User: What surface does this 80-residue minibinder cover on its target, an AraC family transcriptional regulator from Clostridia?

Target sequence: MKNQKHTVRKVIDYIEEHLEEELNLEQIAEHAGYSRFHLNRIFMDETGGTIHKYVQERRLTMAAEKLVDTDMDITQIAYDVGYQSQQAFSLAFKQVYLCPPGAYRKRGIYQPAKKRIQMHQASCFTVYGVCDRMGGIAA

Starting binder: SEEAKRRIRAEMRRTAELNLADARAQGEELTPEKLARIAEIQGELEERAEALADEHGEAAVTPDWIDDEIFPIIYGVLRQ

Predicted starting complex, target first:
């Protein structure tokens, strides 16, 4: 019997490791050993959203940070966060942040659209010893 | 153009058919009432996709966009 929470956690870890690369639902489903529909269903049940929407919002959050913290070209930011064109990036950004990337940069106030989802995992981080977090952060 | 709109509708319908086939394989019950509701909501989505293509070009309606919009329609109806 498969643990749906464990599966979703593995999917999130995979997504977070590959956000800045080409990433599609087919690759994610194949990695997890599920059909596309089945994986999206499990993900929706546990998180309340689709895999693609999570990826998109995570990428736009990274882009927002780069817009505020750097002078990088908007086209370069779009490619760095995994979009195939500036046009696709700008449209997606406007849909989520309700303003174009250039206007967002001019305001200079960072607001994350989506933070990494944390599933119920036994992770620890101690100041005392060397305790590396497996699957995401050093614990 | 009308040709672009036909291509978008065809792609969206093909994507919906694949999702429904997968849902059936996973044991979901697809009653005539649920199928009719899915088709109704999908018709509204197709209009939005065509408007998006009119405003920003056919390339704005990507396969990933279609996948992400079609799945929630089917998921939501099957949870009713």
């Amino acid at each position: 019997m498969k643990n749906q929470k464990h599966t979703v956690r593995k999917v999130i870890d995979y997504i977070e490791e590959h956000l800045e690369e080409e990433l599609n639902l087919e690759q994610i489903a194949e990695h997890a050993g599920y059909s596309r529909f089945h994986l999206n269903r499990i993900f929706m049940d546990e998180t309340g959203g689709t895999i693609h929407k999570y990826v998109q919002e995570r990428r736009l959050t990274m882009a927002a940070e780069k817009l505020v913290d750097t002078d990088m070209d908007i086209t370069q930011i779009a490619y760095d966060v995994g979009y195939q064109s500036q046009q696709a990036f700008s449209l997606a950004f406007k849909q989520v942040y309700l303003c174009p990337p250039g206007a967002y940069r001019k305001r200079g106030i960072y607001q994350p659209a989506k933070k990494r989802i944390q599933m119920h995992q036994a992770s620890c981080f101690t100041v005392y010893g060397v305790c590396d977090r497996m699957g995401g952060i050093a614990a | 153009s009308e040709e672009a709109k036909r291509r978008i509708r065809a792609e969206m319908r093909r994507t919906a058919e694949l999702n429904l086939a997968d849902a059936r394989a996973q044991g979901e019950e697809l009653t005539p009432e649920k199928l009719a509701r899915i088709a109704e909501i999908q018709g509204e989505l197709e209009e939005r996709a065509e408007a998006l293509a009119d405003e920003h070009g056919e390339a704005a309606v990507t396969p990933d966009w279609i996948d992400d919009e079609i799945f929630p329609i089917i998921y939501g109806v099957l949870r009713q």

Reply: It covers a mostly helical surface, including target residues from S35 to H52 and, further along the chain, L91. Hydrophobic side chains such as F37 and M44 lie among charged ones such as R36, R41 and D45. All structures and binding effects discussed here are model predictions, not experimental findings. Each trial is compared with the reference, the best design so far.

User: What does D22→I do in binder helix 1?

Reply: Predicted binding is weaker. Binder D22 rests against target F37 and hydrogen-bonds to its backbone and to target S35. Isoleucine's side chain cannot form those bonds, a plausible cause, though the mutant cannot be placed reliably on the target.

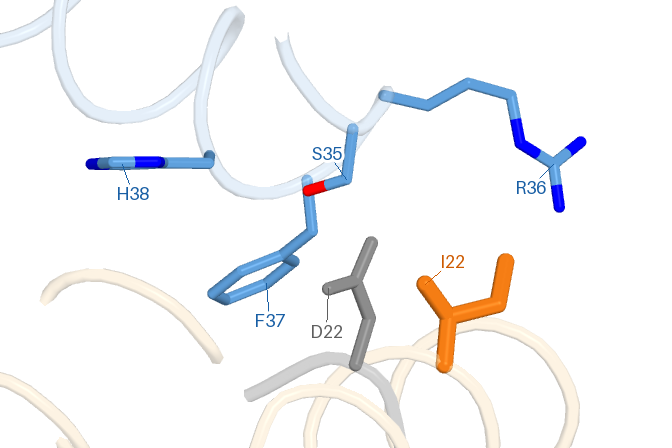
D22→I beside target S35, R36, F37 and H38, with the old side chain gray, the new one orange and target residues blue. Throughout, dashed lines are the polar contacts of just the one model drawn; some don't hold up in repeat predictions, and the text doesn't count them.

User: And H56→Y, in helix 2?

Reply: Computed binding goes up, and this becomes the reference. Both rings lie against target L91, but with tyrosine, binder A59 and A60 also reach target Q87, and A60 meets L91. The benefit may come from how this whole segment settles.

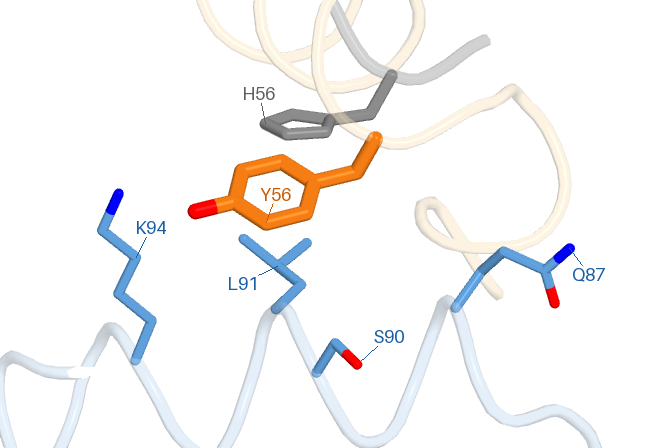
H56→Y with target Q87, S90, L91 and K94.

User: What happens with F71→I, in helix 3?

Reply: Predicted affinity is much lower. Binder F71 nestles among target F37, N40, R41, M44 and T50, whereas isoleucine keeps only N40. Contacts with target H38 and Q87 also disappear. The smaller, branched side chain probably cannot span the space the ring fills.

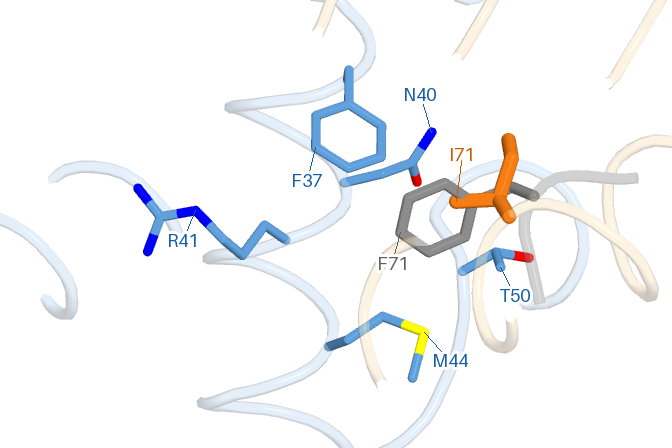
F71→I among target F37, N40, R41, M44 and T50.

User: How about Q42→Y, in helix 2?

Reply: Predicted binding is essentially unchanged, so the reference stays. Neither side chain makes a lasting contact with the target, which likely leaves the added ring nothing to contribute.

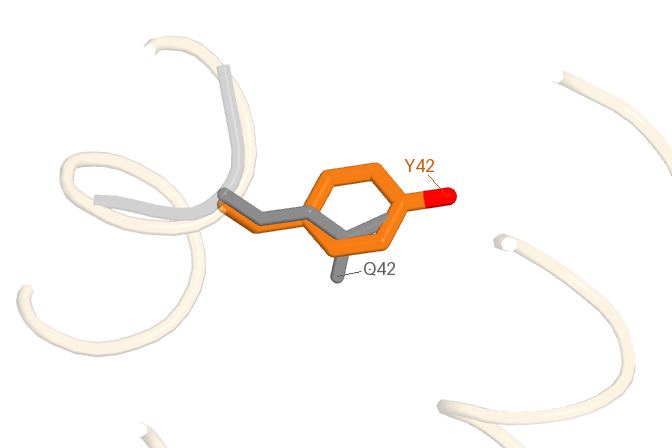
Q42→Y, with no target residue near enough to show.

User: What does Y56→D do?

Reply: It is predicted to be tolerated, with no clear change, and Y56 stays. Aspartate lets go of target L91, and binder A59 and A60 leave target Q87. Meanwhile, binder P72 gains contact with target M44, and binder Y75 with target D45, which may compensate.

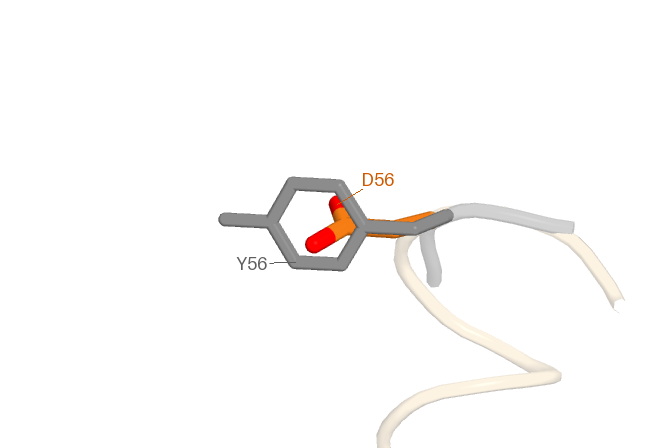
Y56→D, with the old binder laid onto the new pose and no target residue near enough to show.

User: And D68→S, in helix 3?

Reply: The predicted effect is positive, and S68 joins the reference. Aspartate hydrogen-bonds to target T50, touches H52 and forms a salt bridge with K53. Serine instead sits against target H52 and hydrogen-bonds to it. A small neutral group may fit here at a lower cost in shed water, outweighing the lost salt bridge.

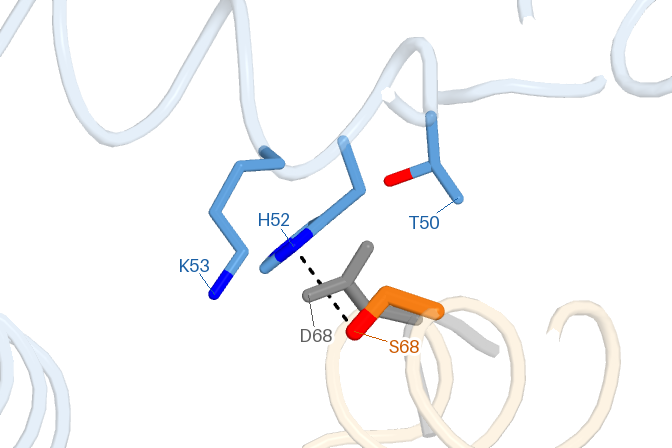
D68→S beside target T50, H52 and K53.

User: What about Q26→R, in helix 1?

Reply: Computed binding stays about level, so the mutation is not kept. Glutamine touches target H38, while arginine lies against target R41, bringing like charges together. Binder D22 loses its hydrogen bonds, but binder D64 and W65 form new ones with the target's L25 backbone and Q95, respectively. Gains and losses may cancel.

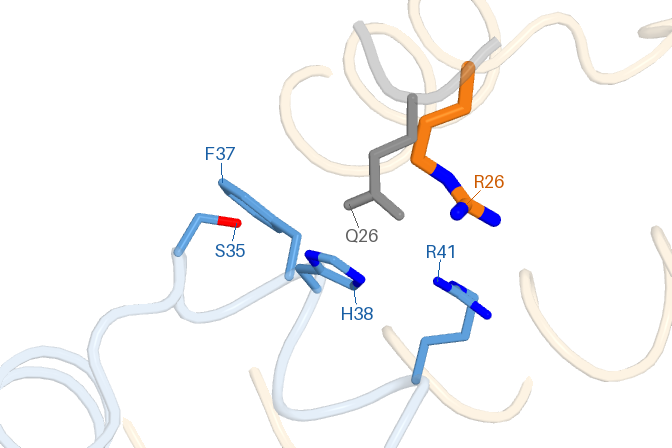
Q26→R with target S35, F37, H38 and R41.

User: How does A60→G, in a binder loop, fare?

Reply: Predicted affinity is about the same, and A60 stays. Alanine rests on target Q87 and L91, while glycine only grazes those residues and A88. The methyl group's packing appears to matter little.

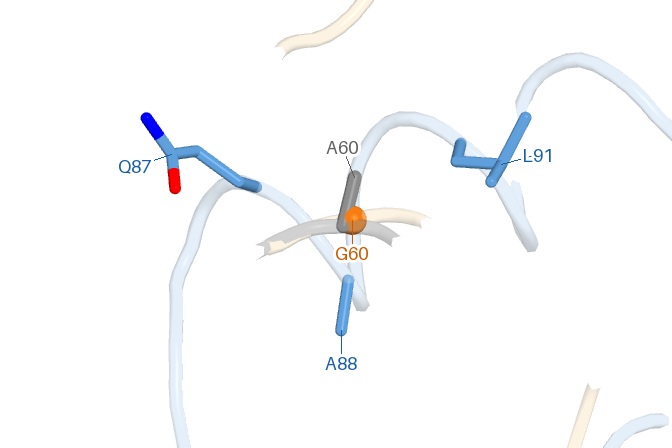
A60→G near target Q87, A88 and L91.

User: What does F71→L do?

Reply: It is predicted to be severely damaging. Leucine retains target F37 and N40 but loses R41, M44 and T50, and binder D22 loses its bond to the target F37 backbone. As with isoleucine, hydrophobicity alone seems a poor substitute for a broad, flat ring.

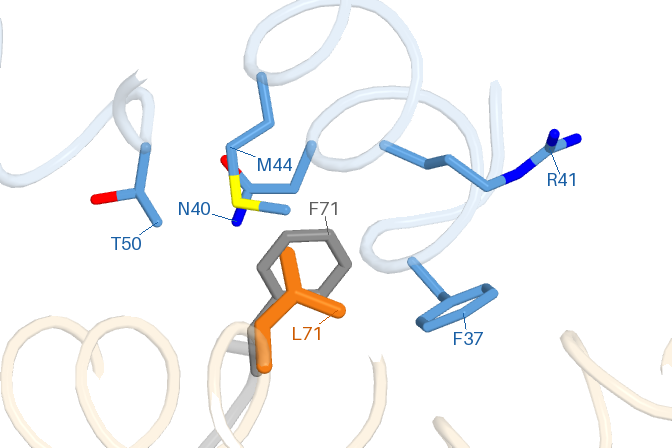
F71→L among target F37, N40, R41, M44 and T50.

User: And S68→R?

Reply: Computed binding goes down. Arginine touches target H52, K53 and Q56, trading serine's hydrogen bond to H52 for one to Q56. Its bulk and its positive charge beside target K53 may cost more than the extra contacts return. Both charged residues tried here trail serine.

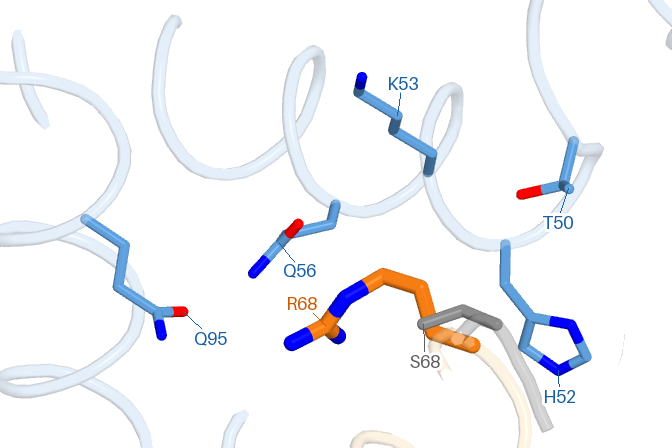
S68→R with target T50, H52, K53, Q56 and Q95.

User: What happens with Y56→Q?

Reply: The predicted effect is negative. In this reference, tyrosine lies against target S90 and L91. Glutamine keeps L91 and hydrogen-bonds to target Q95, but binder L52 leaves L91, and binder A59 and A60 leave target Q87. Lost packing may contribute, although aspartate is tolerated here in an earlier reference, so the contacts do not fully explain the result.

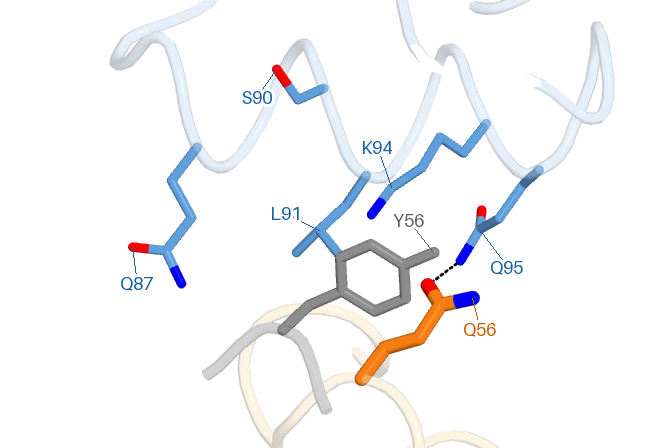
Y56→Q beside target Q87, S90, L91, K94 and Q95.

User: How about L52→H, in helix 2?

Reply: Predicted affinity is lower. Leucine touches target L91, whereas histidine meets target Q95 instead. Binder Y56 also shifts from target S90 to Q95, and binder D22 loses its hydrogen bonds. Breaking up a hydrophobic leucine pair probably costs more than new contacts in helix 3 recover.

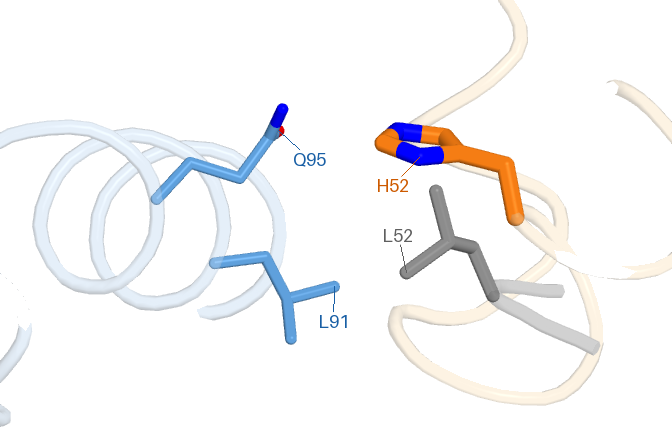
L52→H with target L91 and Q95.

User: What does Q26→L do?

Reply: Predicted binding is stronger, making this the reference. Leucine keeps the contact with target H38 and adds F37, although binder D22 loses its bond to target S35. A nonpolar side chain seems to suit these two rings better than glutamine or arginine does.

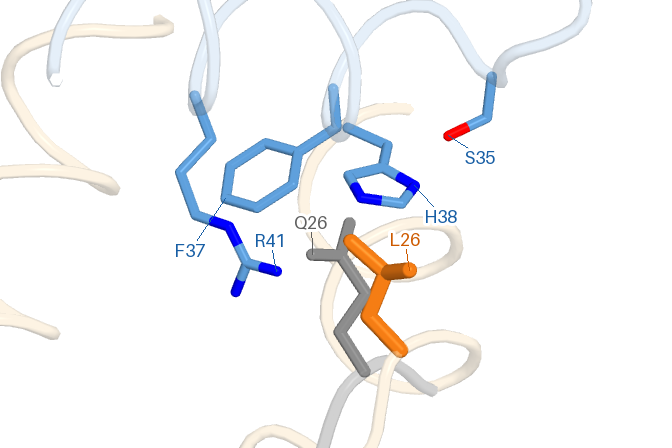
Q26→L beside target S35, F37, H38 and R41.

User: And F71→Q?

Reply: Computed binding goes down sharply. Glutamine touches and hydrogen-bonds to target N40 but gives up F37, R41, M44 and T50. The salt bridge from binder R79 to target D45 also goes. A polar bond apparently cannot replace the ring's packing.

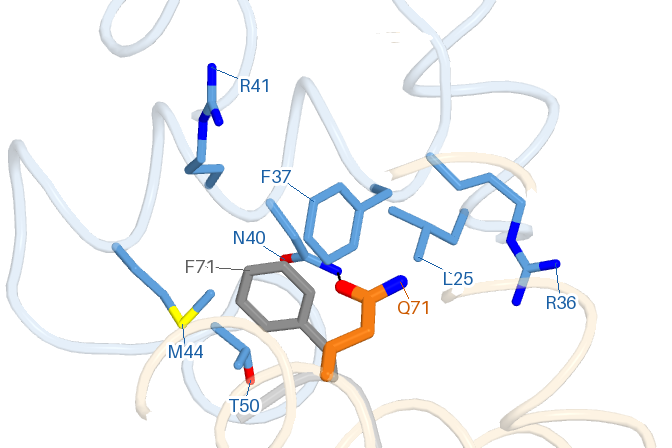
F71→Q among target L25, R36, F37, N40, R41, M44 and T50.

User: How does N19→W, in helix 1, fare?

Reply: The mutation is predicted to be damaging. Asparagine touches target F37, and tryptophan extends to target L25 and R36 as well. Binder D22 gains a salt bridge with R36, and binder L78 reaches F37. These added contacts do not explain the decline.

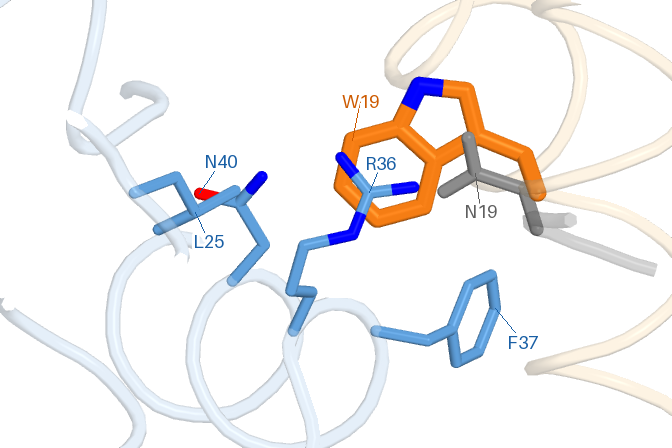
N19→W with target L25, R36, F37 and N40.

User: What about T15→I, in the same helix?

Reply: It is predicted to be advantageous and enters the reference. Neither residue holds a steady contact with the target. Elsewhere, binder D64 gains a hydrogen bond to the target L25 backbone and a contact with target H52, while binder D67 meets L25. The effect is probably indirect, perhaps through how the binder's helices sit together.

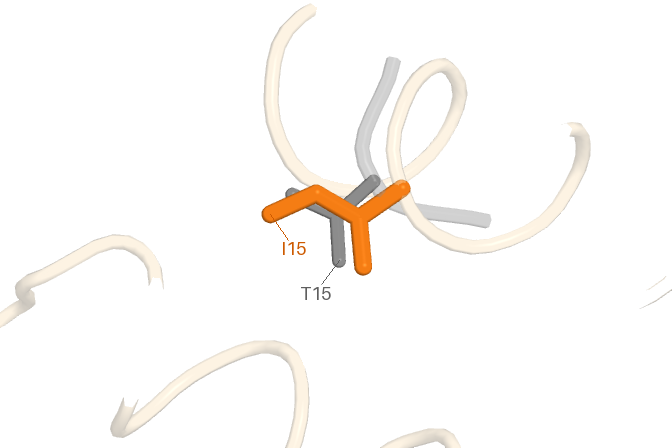
T15→I, with no target residue near enough to show.

User: Which design is best overall?

Reply: The one carrying T15→I + Q26→L + H56→Y + D68→S. Its predicted binding is much stronger than the starting design's, and its interface is modelled with confidence.

Its sequence: SEEAKRRIRAEMRRIAELNLADARALGEELTPEKLARIAEIQGELEERAEALADEYGEAAVTPDWIDSEIFPIIYGVLRQ

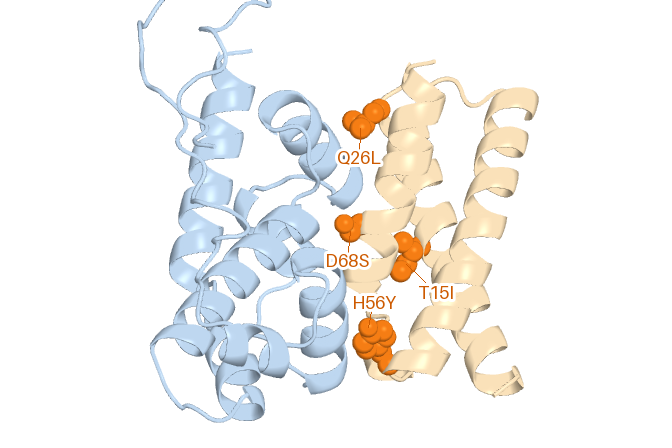
The whole final complex, with the target pale blue, the binder pale orange and the side chains that differ from the start as orange spheres.

User: What does this target want from a binder?

Reply: Above all, the predictions favor phenylalanine at binder position 71, spanning target F37, N40, R41, M44 and T50. Around target F37, they favor leucine at binder position 26, with D22 and N19 retained. Near target T50 and H52, they prefer a small, neutral, polar residue at binder position 68.

At target L91, they favor binder L52 and Y56, though the tolerance of aspartate suggests that a ring at 56 is not essential. Away from direct contact, isoleucine is preferred to threonine at binder position 15. Binder Y75 and R79 bond to target D45, but no trial tests their importance.

The predictions argue most strongly against replacing binder F71 with an aliphatic or amide side chain. They also disfavor isoleucine at binder position 22, tryptophan at 19, histidine at 52, glutamine at 56 and arginine at 68. Larger side chains can add contacts and still lower predicted affinity, so matching local shape and chemistry appears to matter more than touching more of the target.